Student: The target is a head-tail adaptor protein from Thermomonosporaceae.

Target sequence: MLGPHTVTVRRPAGRDGWGNTVAGAAETPVPGCFWQPVSTDEQLNAADTVTVVARVFMPPAADVKATDRIRFEGRDYAIEGRPELHHTPAGPHHYEVNLKEIEG

Starting binder: MNREESLLELLRFLRRELERVARLPRREARREFEEALGVYELAQSIARDLRDSPRVRREMRRLARIVRRIRRKIR

In silico complex, binder last:
Amino acid sequence: MLGPHTVTVRRPAGRDGWGNTVAGAAETPVPGCFWQPVSTDEQLNAADTVTVVARVFMPPAADVKATDRIRFEGRDYAIEGRPELHHTPAGPHHYEVNLKEIEG
Amino acid sequence: MNREESLLELLRFLRRELERVARLPRREARREFEEALGVYELAQSIARDLRDSPRVRREMRRLARIVRRIRRKIR
Repeated sequence: MLGPHTVTVRRPAGRDGWGNTVAGAAETPVPGCFWQPVSTDEQLNAADTVTVVARVFMPPAADVKATDRIRFEGRDYAIEGRPELHHTPAGPHHYEVNLKEIEG
Repeated sequence: MNREESLLELLRFLRRELERVARLPRREARREFEEALGVYELAQSIARDLRDSPRVRREMRRLARIVRRIRRKIR
């Protein structure tokens, strides 16, 4: 466990190359996370097209993909870029996931 | 939740985890400490941006003392 927060990974329905649904939409709570808001200074320095508003650090066993949405404290966020798996000498340690506002 | 409150929640969680590790037998403590140390290093990195916070500084000092205690035990 990395921290005291639980986030929900919201996964859209999966489709094959023919448009068929091959996996239903899912919502999976992930305990042991750490949620960290991004500072106002960091947000003001971001590129005009993308603003990261928070990062969530997740256990290495978490099943998270770039196309997922993250729910925390009743709000949904989109993932910016790809979840990054960080290692220590002991092995995989955590994912670092950058979060942005969903365009409305 | 703001950045300071978020970090303080992590630091209190980490203190509880490190106190648990400190109570383990030496062999188990060695294994568990490596994982907890990774979280401690993450907390240190984030705390650099908040080092003007007296509450964060106090918690980081408490954590540092526990880490030193565990290192002596598992040496």

All structures and effects here are computed predictions and may not reflect real binding.

True or false: changing the binder's leucine 10 to tryptophan and phenylalanine 13 to leucine boosts affinity.

Tutor: False; predicted affinity goes down. In the first helix, Leu10 rests against the target's Phe34, while Phe13 covers target residues Met1 through Pro4. Trp10 adds contacts, including a hydrogen bond to the target's Leu2 backbone, but the smaller Leu13 loses Leu2. Either edit could be responsible, and the starting design remains the parent.

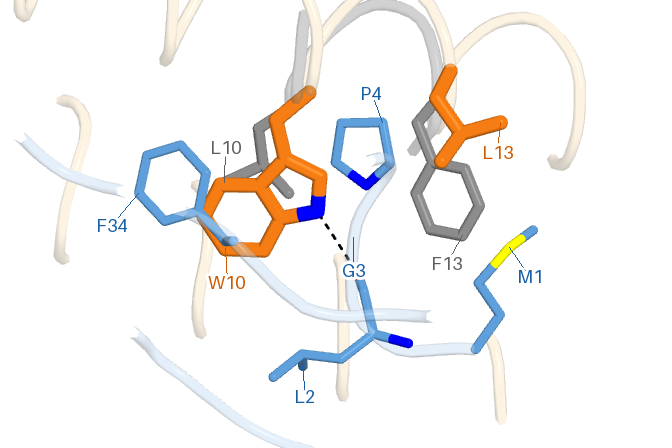
Leucine 10 to tryptophan and phenylalanine 13 to leucine near target Leu2 and Phe34, with old side chains gray, new ones orange and target residues blue. Only one of the repeated predictions is pictured each time, with dashes for its possible hydrogen bonds; the discussion ignores those that don't recur across predictions.

Student: Verdict on asparagine 2 to phenylalanine with glutamate 9 to asparagine?

Tutor: Strongly detrimental, by prediction. The binder's Asn2, in the opening loop, only grazes the target's Pro37, while Glu9 in the first helix hydrogen-bonds to the target's His5. The variant cannot be placed reliably, so its contacts explain nothing.

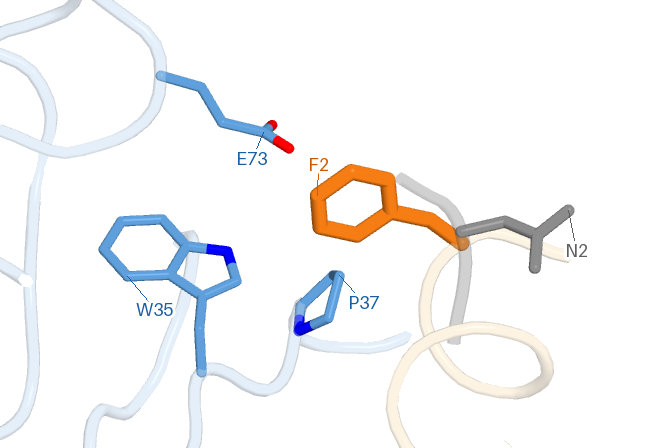
Asparagine 2 to phenylalanine, overlaid on the parent's pose, near target Trp35, Pro37 and Glu73.

Student: Does arginine 3 to alanine leave binding intact?

Tutor: Yes, and it is predicted to improve it. Arg3, in the first helix, lies along the target's Gln36, Pro37 and Ser39, hydrogen-bonding to Gln36 and the Pro37 backbone. Ala3 still touches Ser39 and bonds to Gln36 through its own backbone. Perhaps pinning down a long, flexible arginine costs more than its contacts repay, and alanine also suits a helix. This variant becomes the parent.

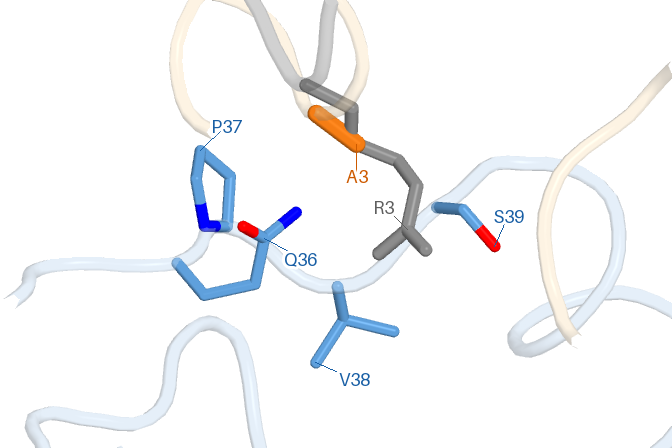
Arginine 3 to alanine beside target Gln36, Pro37 and Ser39.

Student: Is asparagine 2 to threonine likely to hurt the interaction?

Tutor: No, the predicted interaction stays about the same. Both small polar residues merely brush the target's Pro37, so there seems little to gain or lose. The parent keeps Asn2.

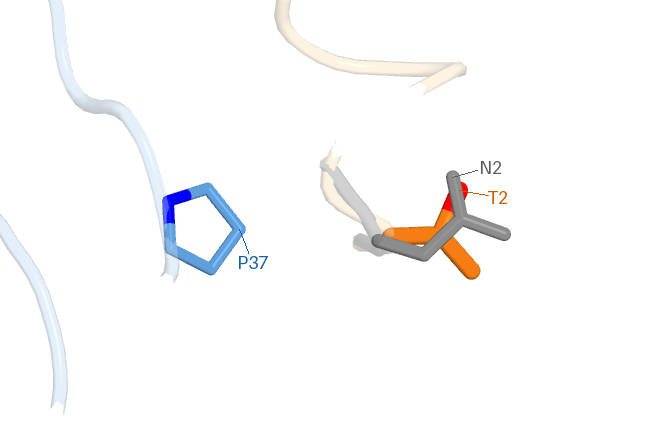
Asparagine 2 to threonine near target Pro37.

Student: Is the variant with glutamate 9 to phenylalanine and leucine 10 to glutamine a stronger binder than the parent?

Tutor: No, it is predicted to be much weaker. Phe9 leans on the target's Pro4 and His5 but cannot keep glutamate's hydrogen bond. Gln10 bonds to the target's Trp35 backbone, yet puts a polar amide against its Phe34. Either the lost bond or the polar mismatch could be costly.

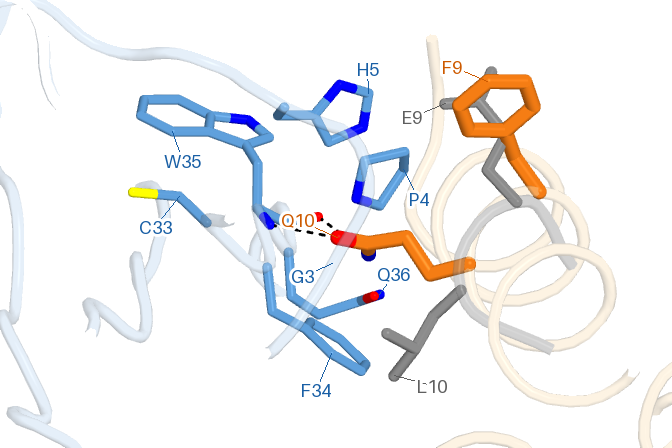
Glutamate 9 to phenylalanine and leucine 10 to glutamine near target Pro4, His5, Phe34 and Trp35.

Student: Can I order glutamate 9 to aspartate with leucine 42 to lysine without worrying about losing binding?

Tutor: No, binding is expected to drop. Asp9 keeps the bond to the target's His5, and Lys42, in the second helix, meets the target's Phe57 as leucine does. Charge beside that aromatic ring may be unfavorable, though the shorter aspartate could also contribute.

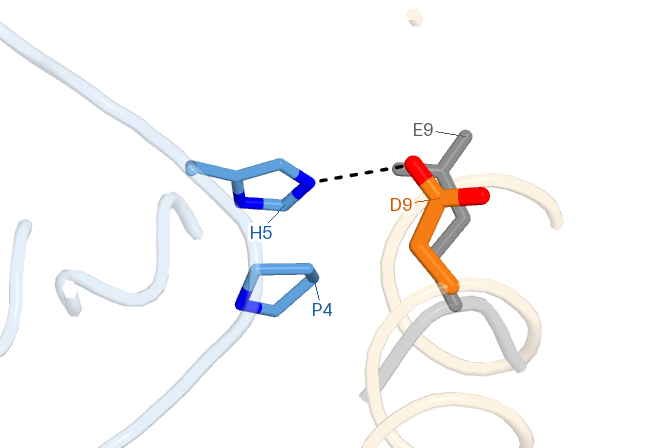
Glutamate 9 to aspartate beside target Pro4 and His5.

Student: True or false: asparagine 2 to methionine with leucine 10 to isoleucine raises affinity.

Tutor: False; computed affinity falls. The binder's Met2 remains peripheral, while Ile10 keeps the target's Phe34 and reaches its His5. The binder's Ser6 loses a hydrogen bond to the target's Gln36. Isoleucine branches close to the backbone and may sit less well in this helix, but the edits cannot be separated.

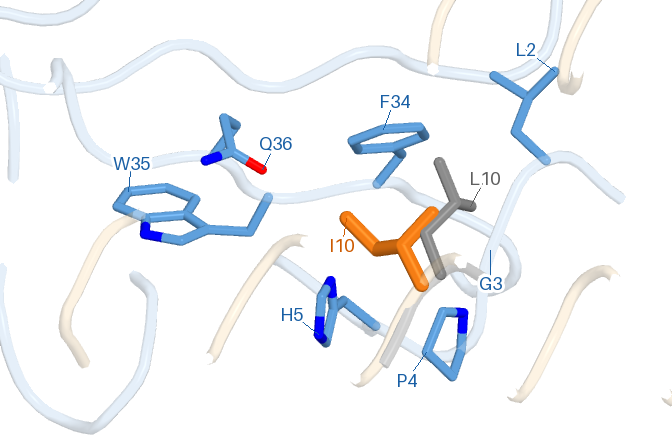
Leucine 10 to isoleucine near target His5 and Phe34.

Student: Verdict on glutamate 9 to threonine?

Tutor: Detrimental, in the prediction. Thr9 hardly reaches the target's Pro4 and His5, and the hydrogen bond to His5 disappears. As a lone edit, this suggests that the bond is worth keeping.

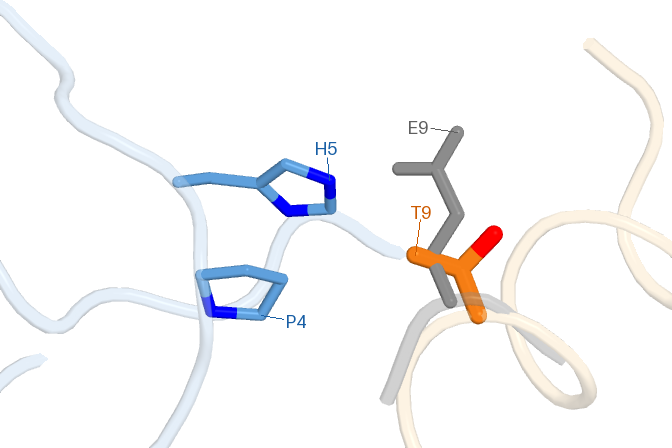
Glutamate 9 to threonine beside target Pro4 and His5.

Student: Do glutamate 34 to serine and isoleucine 46 to valine leave binding intact?

Tutor: Yes, predicted binding is essentially untouched. Both sit in the second helix. Binder position 34 only skims the target's Ala90 either way. Ile46 contacts the target's Phe34, Gln36 and Phe57, while the shorter valine keeps only Gln36, so those aromatic contacts seem dispensable. Neither edit is carried forward.

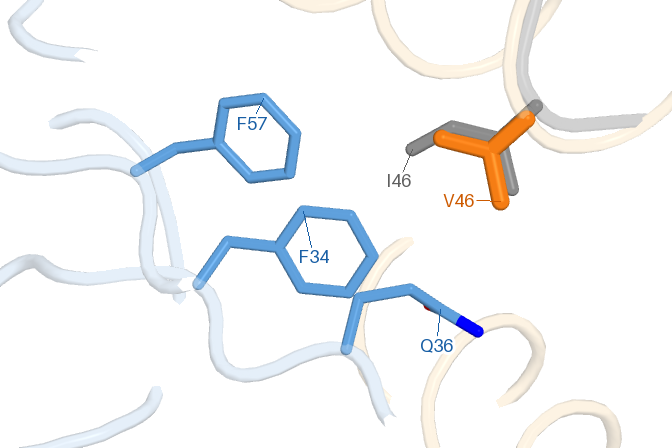
Isoleucine 46 to valine near target Phe34, Gln36 and Phe57.

Student: Would glutamate 35 to valine with leucine 42 to glutamate hurt the interaction?

Tutor: Yes, it is predicted to. Binder position 35, in the second helix, keeps its backbone hydrogen bond to the target's His93. Glu42 still meets the target's Phe57, but Ile46 loses that ring. Both charges tried at 42 accompany losses, hinting that a nonpolar residue belongs there, though neither is tested alone.

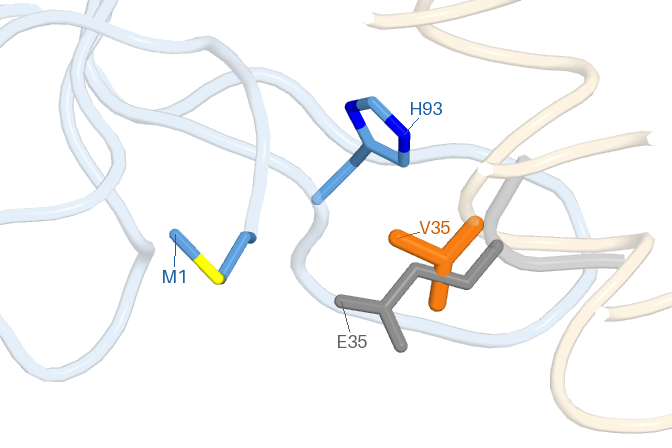
Glutamate 35 to valine near target Met1 and His93.

Student: Is the leucine 7 to tyrosine variant stronger than the parent?

Tutor: No, it is modelled as weaker. Either residue in this first-helix position makes only glancing contact with the target's Phe34 and Gln36. Elsewhere, the binder's Ser6 and Glu35 lose their hydrogen bonds to the target's Gln36 and His93, respectively. The bulky ring may nudge the binder out of position.

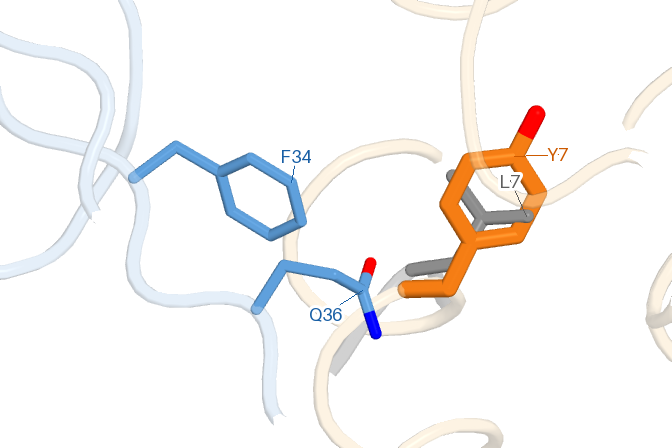
Leucine 7 to tyrosine near target Phe34 and Gln36.

Student: Can I order isoleucine 46 to threonine without losing binding?

Tutor: Yes, predicted binding holds steady. Thr46 gives up the target's Phe57, keeps its Phe34 and gains a hydrogen bond to its Gln36. The binder's Ala3 and Ser6 lose their own bonds to Gln36, so the changes may cancel. The parent keeps Ile46.

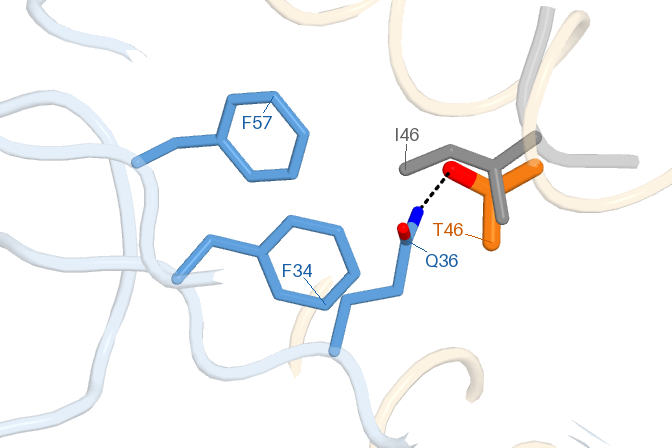
Isoleucine 46 to threonine near target Phe34, Gln36 and Phe57.

Student: True or false: leucine 50 to asparagine boosts affinity.

Tutor: False; expected affinity goes down. Leu50, in the second helix, just grazes the target's Ser39, and Asn50 has no lasting target contact. The binder also loses Arg51's salt bridge to the target's Asp41 and Ser6's bond to its Gln36. Asparagine favors helices less than leucine, so the effect may be indirect.

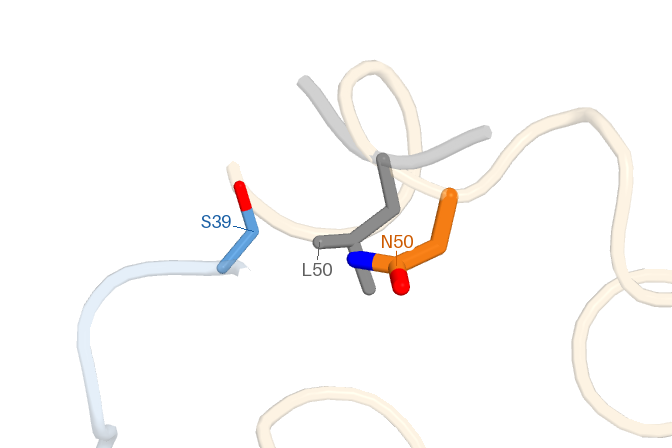
Leucine 50 to asparagine near target Ser39.

Student: Verdict on glutamate 35 to alanine?

Tutor: Neutral, as computed. The hydrogen bond to the target's His93 uses the binder's backbone, so alanine keeps it, and the glutamate side chain apparently adds little. The parent is unchanged.

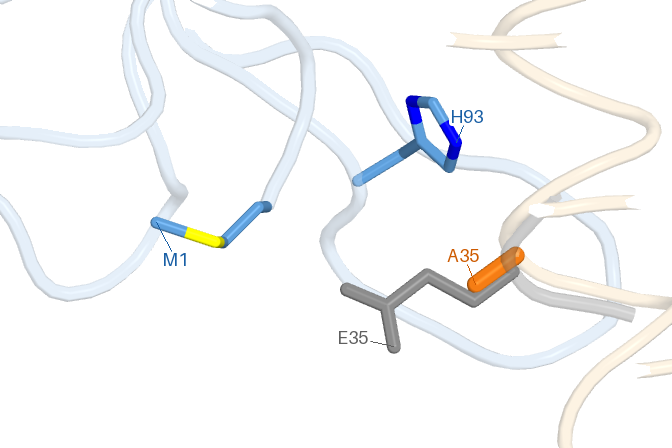
Glutamate 35 to alanine near target Met1 and His93.

Student: Does valine 39 to histidine leave binding intact?

Tutor: No, it impairs predicted binding. Val39, in the second helix, rests against the target's Leu2. His39 keeps that contact and bonds to the target's Met1 backbone, but the binder loses hydrogen bonds to the target's Gln36 and His93. The ring may be too large for this spot.

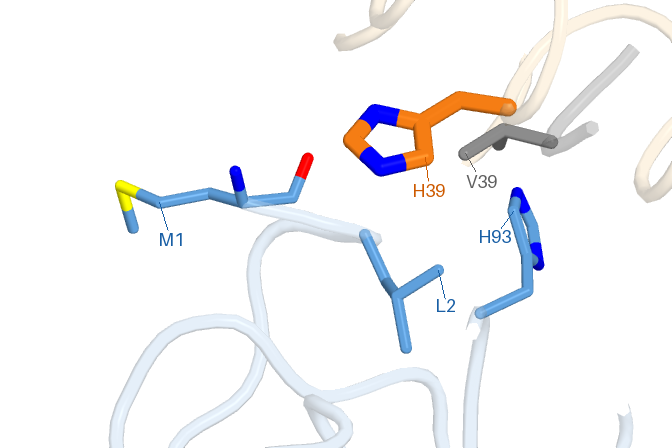
Valine 39 to histidine near target Met1, Leu2 and His93.

Student: Is glutamate 35 to tyrosine with valine 39 to threonine likely to hurt?

Tutor: No, it is predicted to help. Tyr35 keeps the backbone bond to the target's His93, adds a bond to that residue's backbone, and nestles against the target's Leu2, Pro60 and His93. Thr39, about valine's size, preserves the Leu2 contact and also hydrogen-bonds to His93. The binder's Arg51 loses its salt bridge, but the broad ring and small hydroxyl plausibly outweigh that. Neither edit can take sole credit, and both enter the parent.

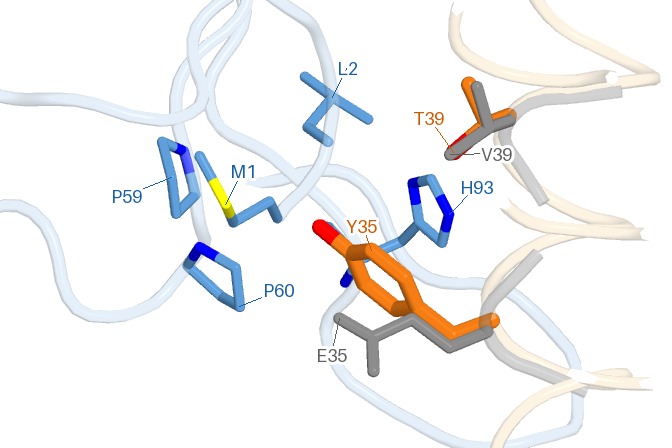
Glutamate 35 to tyrosine and valine 39 to threonine near target Leu2, Pro60 and His93.

Student: Is the variant with glutamate 9 to serine and aspartate 49 to leucine stronger than the parent?

Tutor: No, it is predicted to be equivalent. Ser9 still hydrogen-bonds to the target's His5. Asp49, in the second helix, sits near the like-charged Glu42 of the target, and leucine replaces that repulsion with simple contact. Arg51's salt bridge returns while Ile46 loses the target's Phe34. Gains and losses may balance, and the parent stays.

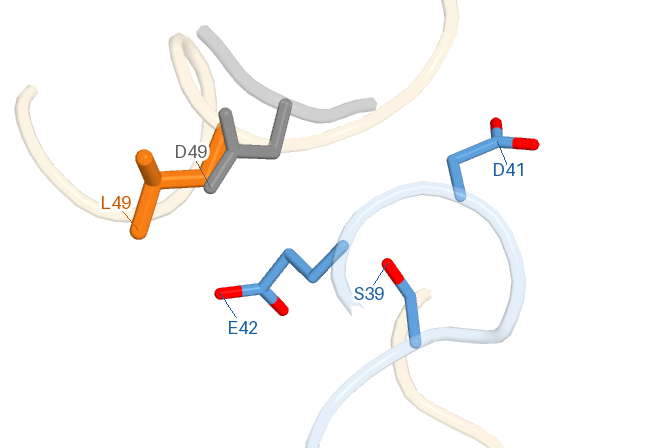
Aspartate 49 to leucine near target Ser39, Asp41 and Glu42.

Student: Which design comes out best, and what does this target want?

Tutor: The best carries arginine 3 to alanine, glutamate 35 to tyrosine and valine 39 to threonine, and is predicted to bind far better than the start.

Final binder: MNAEESLLELLRFLRRELERVARLPRREARREFEYALGTYELAQSIARDLRDSPRVRREMRRLARIVRRIRRKIR

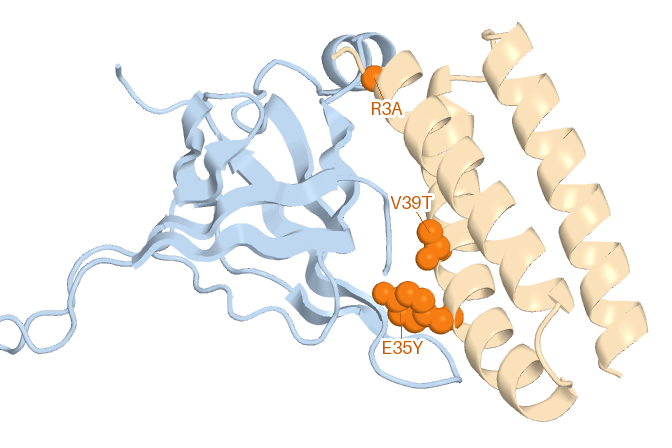
The final complex, with the target pale blue, the binder pale orange and the changed side chains as orange spheres.

Tutor: The predictions favor a nonpolar center: the binder's Leu10 against the target's Phe34, Phe13 over its first residues, and Leu42 against its Phe57, although that evidence comes from paired edits. Around this, they favor small Ala3 and Ser6 beside the target's Gln36, a side chain at binder position 9 that hydrogen-bonds to the target's His5, and aromatic Tyr35 with compact, polar Thr39 at the target's Leu2 and His93.

Binder positions 2, 34, 46 and 49 appear to tolerate some change. The predictions argue against bulky rings at 7 and 39, asparagine at 50 and, less certainly, glutamine at 10 or charge at 42. Extra contacts at an edited residue do not guarantee better predicted binding, especially when others are lost elsewhere.